User: The target is a DUF2147 domain-containing protein from Alphaproteobacteria, possibly just one domain of it, and the binder is a nanobody.

Target: MLTMLFAMAAAAQSADSVVGTWHSPVKNGIIDIQKCGSSLCGTLQSGDDIKANPAAKDVNNKDEAQRGRQLKGIQMLSGFSWDGSAWSGGKVYNPSDGGTYSGKITPVDANSLKLRGCIIWPACKTDTWTRVR

Starting nanobody: EVQLLESGGGEVQPGGSLRLSCAASGFTFSRSVMSWYRQAPGKQREWVSTITPSGWTVYAESVKGRFTISRDNAKNTLYLQMSSLRAEDTAVYYCAKPRRPGEYGNPNRKLYWGQGTLVTVKP

This is the structural model for those sequences.
Amino acid sequence: MLTMLFAMAAAAQSADSVVGTWHSPVKNGIIDIQKCGSSLCGTLQSGDDIKANPAAKDVNNKDEAQRGRQLKGIQMLSGFSWDGSAWSGGKVYNPSDGGTYSGKITPVDANSLKLRGCIIWPACKTDTWTRVR
Amino acid sequence: EVQLLESGGGEVQPGGSLRLSCAASGFTFSRSVMSWYRQAPGKQREWVSTITPSGWTVYAESVKGRFTISRDNAKNTLYLQMSSLRAEDTAVYYCAKPRRPGEYGNPNRKLYWGQGTLVTVKP
Repeated sequence: MLTMLFAMAAAAQSADSVVGTWHSPVKNGIIDIQKCGSSLCGTLQSGDDIKANPAAKDVNNKDEAQRGRQLKGIQMLSGFSWDGSAWSGGKVYNPSDGGTYSGKITPVDANSLKLRGCIIWPACKTDTWTRVR
Repeated sequence: EVQLLESGGGEVQPGGSLRLSCAASGFTFSRSVMSWYRQAPGKQREWVSTITPSGWTVYAESVKGRFTISRDNAKNTLYLQMSSLRAEDTAVYYCAKPRRPGEYGNPNRKLYWGQGTLVTVKP
């Protein structure tokens, strides 16, 4: 009798499992993800630059009018749609270079997700974010 | 006018090293994403590596750990340091930049290309 205990883990994590507060390996960013309409909204709450200077501004933004805004609280994630297995078609803003990149967020389990960011197709990189709360 | 001029190609033995350069003009180099591509005889052009203005790099699996992309914004120059070269690395190497910044995830995006520099790794 073979083990009947293959994890029929079956149920992939739900679309809503990405809601919460997450740690990114990129500059130890802390990002709050919430649903906003049928999309996700992600805001930067902390990270290396914010810990060093809580009043740090978004100085590398390509739009000069936006450079005076504080880094804490900026929207980094927007425009995602659930495709049945992942949140895709989204945008990821990187304040370190002022760039906006395409993004895909894939839930992995209750405490992890993968963020795939593409600089320019096919130049893509996947990071694992871990839940803080 | 955008210009991309590659240099540094040549013949090398397996296991050897070469450094490619791409001199860029006609655009704000320090704010542009830059890439290397290569095309072996009889094959389609393939992506090698990309670097952002802030220095974030991505590599094709076939070159990861052997090639290093870098940039010198003061000199408007993109580099590719190649090491542990293999016969399959023989190709014409091209410097490239996107024509439009807003199409980064689009597989149909358009690029500016250099003329290329030939790298030959002898068997």

What is the site like?

Expert: It consists mostly of strands and includes a hydrophobic stretch, the target's Ile119, Ile120, Trp121, Pro122 and Ala123, with Tyr101, Ser102, Arg116 and Lys125 nearby. Numbering runs sequentially along each chain, without an antibody scheme. Each mutant is compared with the baseline, the best design so far. All structures and binding effects here are computed estimates that experiments would have to confirm.

User: What does Tyr104Leu do in the binder's CDR3?

Expert: The mutant ranks about the same, so tyrosine stays. Leucine lies against the target's Tyr101, Ile119 and Ile120 as tyrosine does, and keeps the backbone-to-backbone hydrogen bond with Trp121. The aromatic ring therefore seems dispensable.

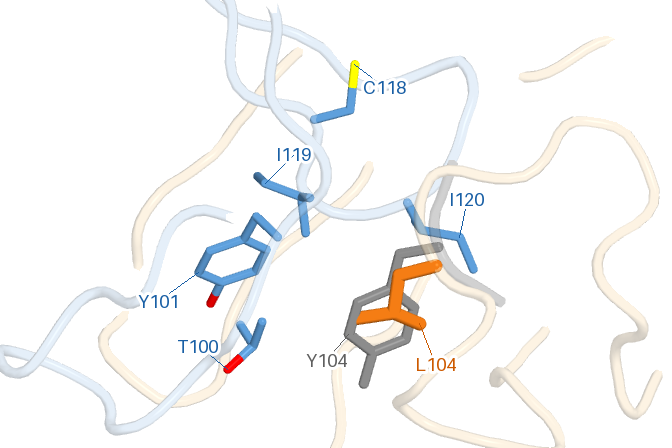
Tyr104Leu is shown with the old side chain gray, the new one orange, and target residues including Tyr101, Ile119 and Ile120 blue. The close-ups each come from a single predicted structure, whose polar contacts are dashed; the description keeps to bonds found in a majority of the models.

User: And Tyr104Trp?

Expert: It ranks worse. Tyrosine has a defined place against the hydrophobic stretch, whereas the tryptophan mutant cannot be placed reliably. Since leucine is tolerated, the double ring may simply be too bulky.

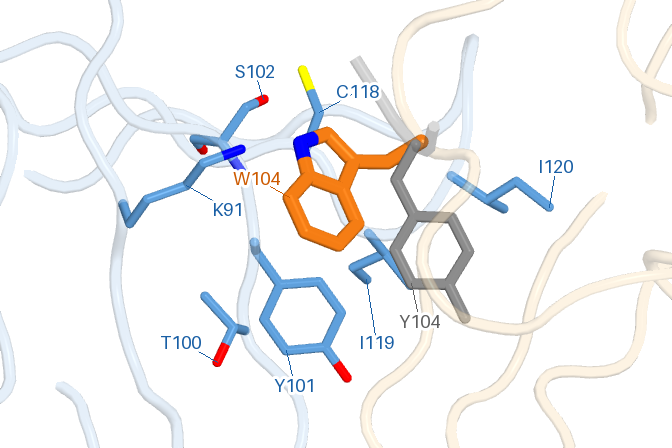
Tyr104Trp appears beside the target's Tyr101, Ser102, Ile119 and Ile120.

User: What about Pro98Asp, also in CDR3?

Expert: This edit is predicted to diminish binding. Proline rests against the target's Ile120, and with aspartate no dependable pose emerges. A charge probably pays a penalty for shedding water beside that nonpolar side chain.

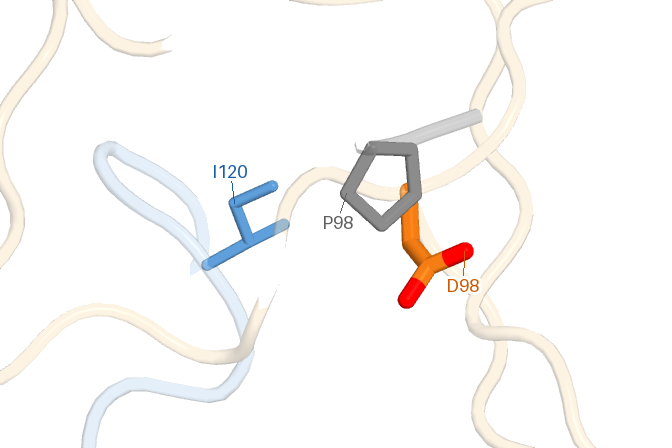
Pro98Asp is laid onto the earlier design's pose, next to the target's Ile120.

User: How does Thr52Ser in CDR2 fare?

Expert: It ranks better and becomes the baseline. Serine keeps threonine's contact with the target's Ile119, while elsewhere the binder's Arg109 stops packing against the target's Trp121. Removing a methyl group while keeping the hydroxyl may ease the fit, but the contacts do not clearly explain the gain.

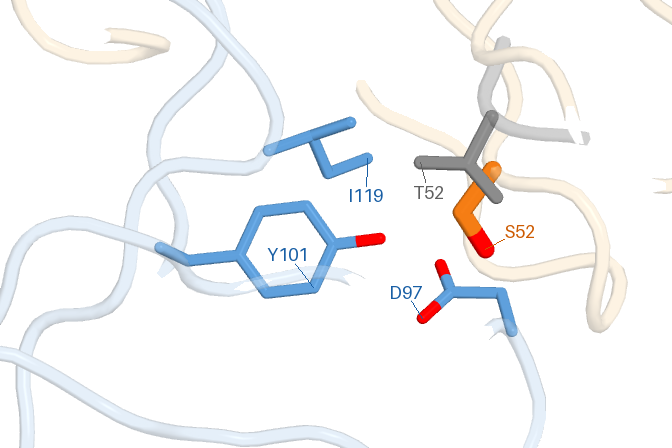
Thr52Ser is shown with the target's Asp97, Tyr101 and Ile119.

User: What happens with Pro98Ile?

Expert: The mutant ranks lower. Isoleucine touches the target's Ile120 just as proline does, so the contacts offer no explanation. With both a charged and a hydrophobic replacement falling short, proline's compact shape or its restraint on the CDR3 backbone may be what matters.

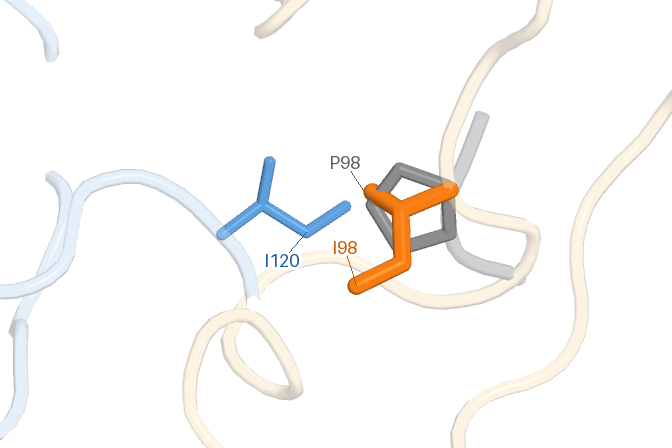
Pro98Ile is drawn beside the target's Ile120.

User: And Val58Leu in CDR2?

Expert: It ranks far worse. In the baseline, valine sits against the target's Ala123 and Cys124; with leucine, the binder's placement becomes uncertain. Both are hydrophobic, which suggests that leucine's extra length or different branching fits this surface poorly.

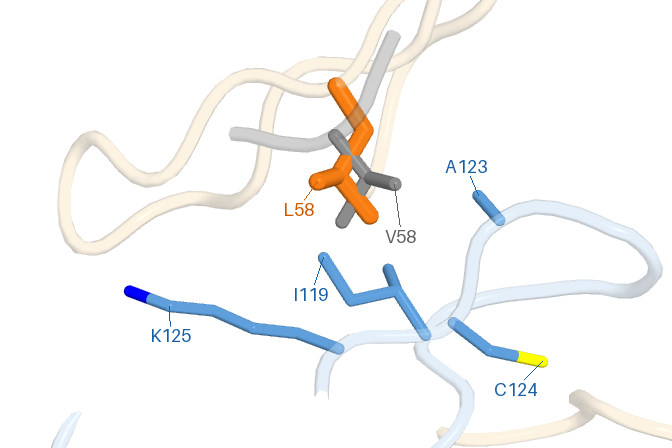
Val58Leu appears with the target's Ile119, Ala123, Cys124 and Lys125.

User: What does Arg109Asp do in CDR3?

Expert: It is predicted to diminish binding. Arginine leans on the target's Ile120 and hydrogen-bonds to the Trp121 backbone, while aspartate makes no lasting contact. The binder's Tyr104 also loses its Ile120 packing and its backbone bond to Trp121. Aspartate is probably too short and polar to fill arginine's role.

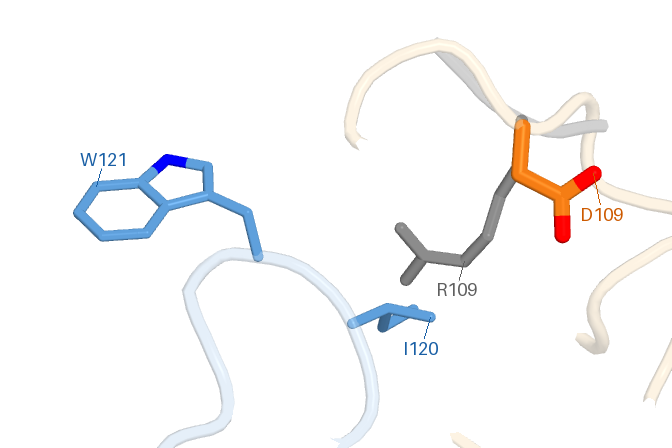
Arg109Asp is shown near the target's Ile120 and Trp121.

User: How about Ser35Asp in CDR1?

Expert: This mutant ranks much lower. Serine only grazes the target's Ile120, yet aspartate leaves the complex without a trustworthy pose. A plausible reading is that a larger, charged group is poorly tolerated so close to the hydrophobic stretch.

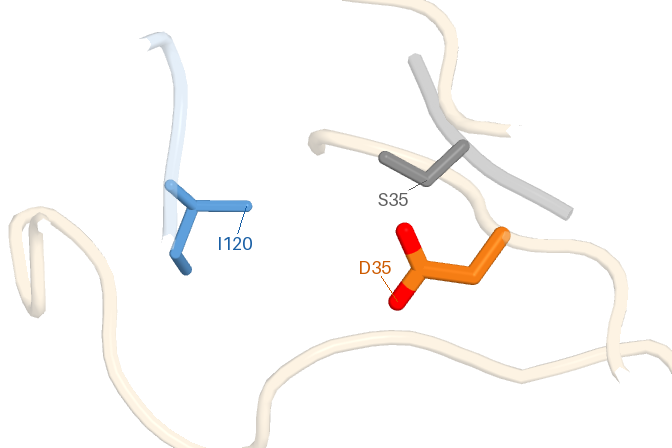
Ser35Asp is drawn with the target's Ile120.

User: What comes of Ser52Lys?

Expert: The edit is predicted to diminish binding sharply. Serine fits against the target's Ile119, but the lysine mutant has no well-defined placement. Given that serine also outranks threonine, this position likely has little room for a long, charged chain.

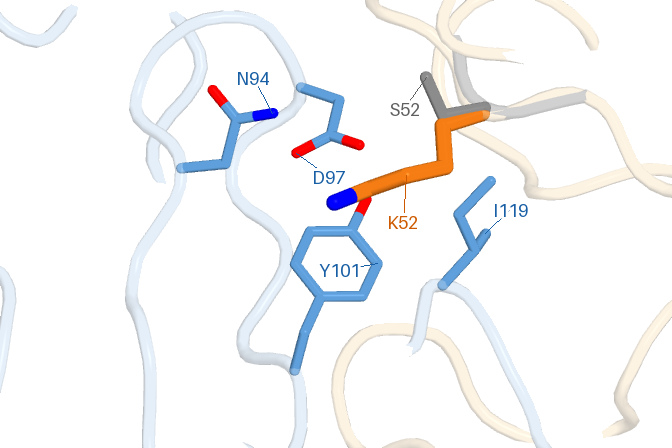
Ser52Lys is laid onto the earlier design's pose, among the target's Asn94, Asp97, Tyr101 and Ile119.

User: And Asn106Trp in CDR3?

Expert: The ranking is essentially unchanged, so asparagine remains. It has no consistent target contact, and tryptophan merely brushes the target's Trp121. The target's Lys125 gains a hydrogen bond from the backbone of the binder's Thr57 and packing from its Val58, but these additions bring no clear advantage.

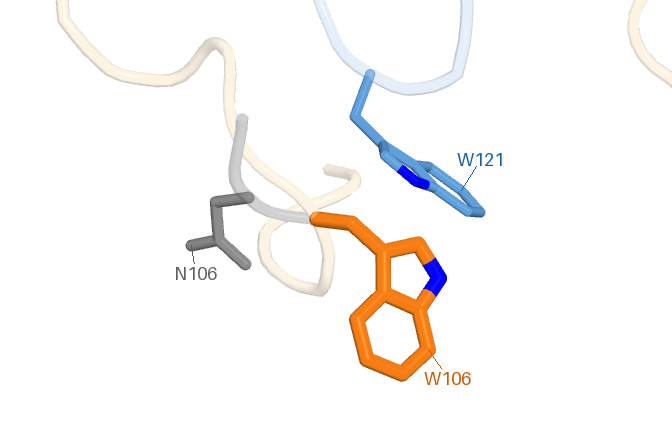
Asn106Trp appears by the target's Trp121, with the old binder laid onto the new pose.

User: How does Arg109Tyr fare?

Expert: It ranks higher and joins Thr52Ser in the baseline. Tyrosine preserves the contact with the target's Ile120 and the hydrogen bond to the Trp121 backbone, and adds packing against Trp121. A ring tipped with a hydroxyl seems well suited to doing both jobs. A close approach of positive charges, the binder's Arg31 and the target's Arg67, also disappears, which may contribute.

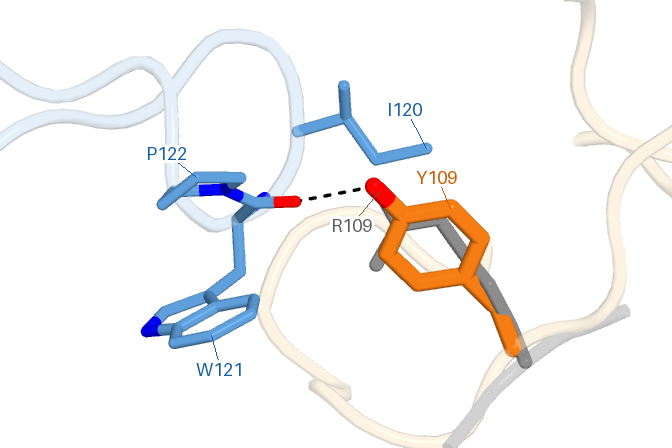
Arg109Tyr is shown with the target's Ile120, Trp121 and Pro122, the old binder laid onto the new pose.

User: What about Arg99Val in CDR3?

Expert: This edit is predicted to boost binding and is carried forward. Neither residue touches the target steadily, so the effect looks indirect. The binder's Thr50 now reaches the target's Ile120, and its Ser52 gains packing and a hydrogen bond with the target's Tyr101, although its Ser54 loses a hydrogen bond to the target's Asp97. The smaller, less flexible valine may let CDR3 settle so that CDR2 sits more snugly.

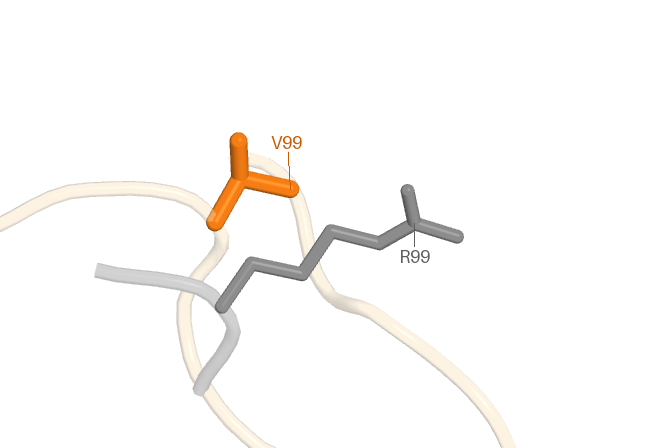
Arg99Val is shown with no target residue close enough to be drawn.

User: What does Thr50Val do in CDR2?

Expert: The mutant ranks far lower. Threonine nestles among the target's Ile119, Ile120 and Ala123, while valine yields no reliable pose. The two are nearly the same shape, so the hydroxyl presumably matters despite its nonpolar neighbours, though the contacts do not show how.

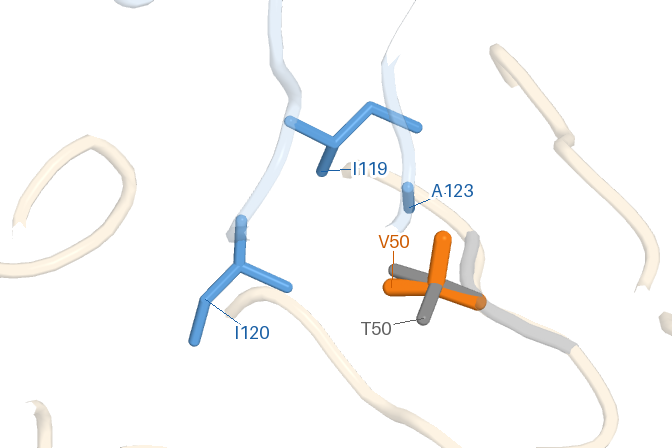
Thr50Val is laid onto the earlier design's pose, beside the target's Ile119, Ile120 and Ala123.

User: And Gly105Ser in CDR3?

Expert: It ranks much worse. The backbone hydrogen bond to the target's Arg116 survives, while the binder's Ser52 loses its packing against the target's Tyr101. That hardly accounts for so large a drop. The loop may need a backbone conformation that glycine adopts more easily.

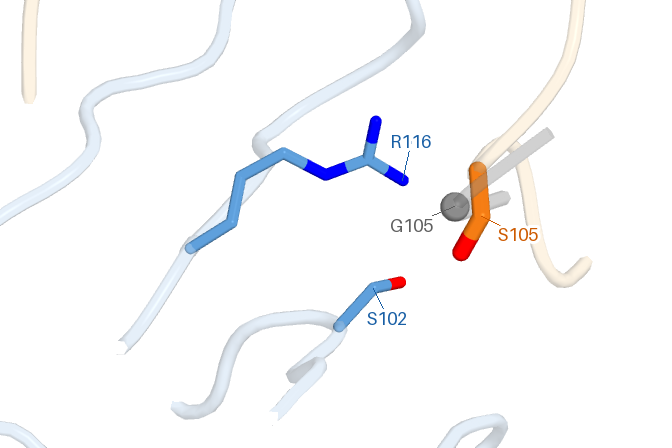
Gly105Ser is drawn with the target's Ser102 and Arg116.

User: What happens with Tyr109Trp?

Expert: Binding is predicted to diminish greatly. Tryptophan still lies against the target's Ile120 and Trp121, but the hydrogen bond to the Trp121 backbone is gone and the pose shifts. The binder's Val33 and Thr50 lose contact with Ile120, its Ser52 loses the hydrogen bond to the target's Tyr101, and its Arg31 again approaches the target's Arg67. The larger ring apparently cannot reproduce tyrosine's geometry and displaces the rest of the interface.

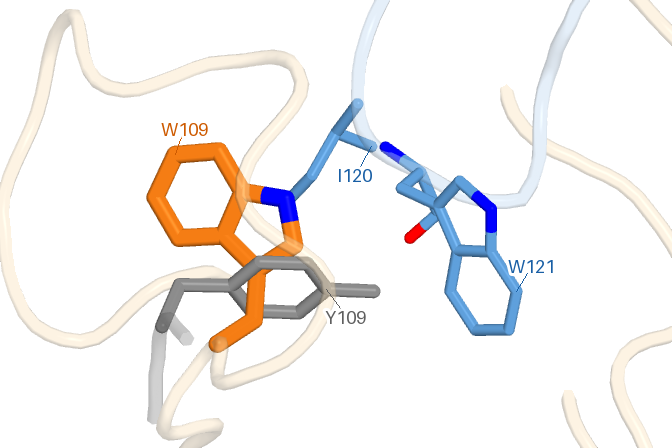
Tyr109Trp appears with the target's Ile120 and Trp121, the old binder laid onto the new pose.

User: How about Gly105Glu?

Expert: This mutant ranks far worse. In place of glycine's backbone hydrogen bond to the target's Arg116, glutamate forms a salt bridge with it, hydrogen-bonds to Ser102, and touches Ser102 and Cys118. Meanwhile, the binder's Thr50 loses contact with the target's Ile120, and the binder's Glu103 loses its own hydrogen bond to Ser102. As serine also fares badly, a side chain here probably disturbs the loop more than new contacts can repay.

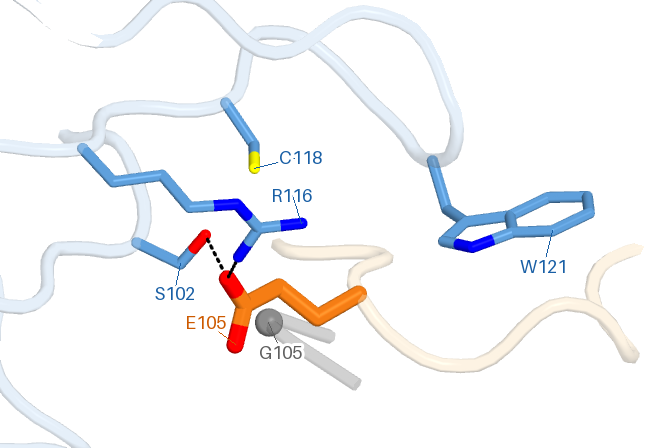
Gly105Glu is shown among the target's Ser102, Arg116, Cys118 and Trp121.

User: Which design ranks best overall?

Expert: The one carrying Thr52Ser, Arg99Val and Arg109Tyr. It ranks far better than the starting nanobody, and its interface is predicted with confidence.

Final nanobody: EVQLLESGGGEVQPGGSLRLSCAASGFTFSRSVMSWYRQAPGKQREWVSTISPSGWTVYAESVKGRFTISRDNAKNTLYLQMSSLRAEDTAVYYCAKPVRPGEYGNPNYKLYWGQGTLVTVKP

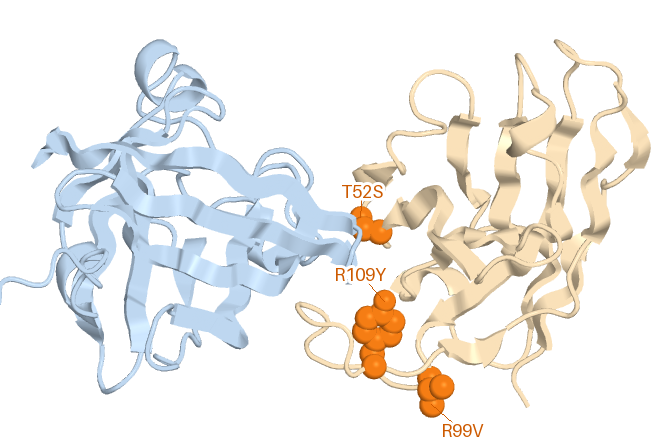
The whole final complex is shown with the target pale blue, the binder pale orange, and the side chains that differ from the start as orange spheres.

User: What does this target want from a binder?

Expert: The predictions favor a close fit around the target's stretch from Ile119 to Ala123, supplied by the binder's Val33, Trp47, Thr50, Ser52, Trp56, Val58, Pro98, Tyr104, Pro107 and Tyr109. Hydrogen bonds complement that packing: the binder's Ser52 bonds to the target's Tyr101, its Glu103 and Tyr104 to Ser102, its Gly105 to Arg116, and its Tyr104 and Tyr109 to the Trp121 backbone.

On the binder, they favor serine at 35 and 52, threonine at 50, valine at 58, proline at 98 and glycine at 105. Position 104 accepts tyrosine or leucine, while 109 does best with tyrosine, which both packs and hydrogen-bonds. Valine is preferred to arginine at 99, even without steady target contact.

They argue against aspartate at 35, 98 or 109, lysine at 52, extra bulk at 58 or 98, tryptophan at 104 or 109, and removing the hydroxyl at 50. Replacing Gly105 is disfavored too, even when the new side chain forms a salt bridge.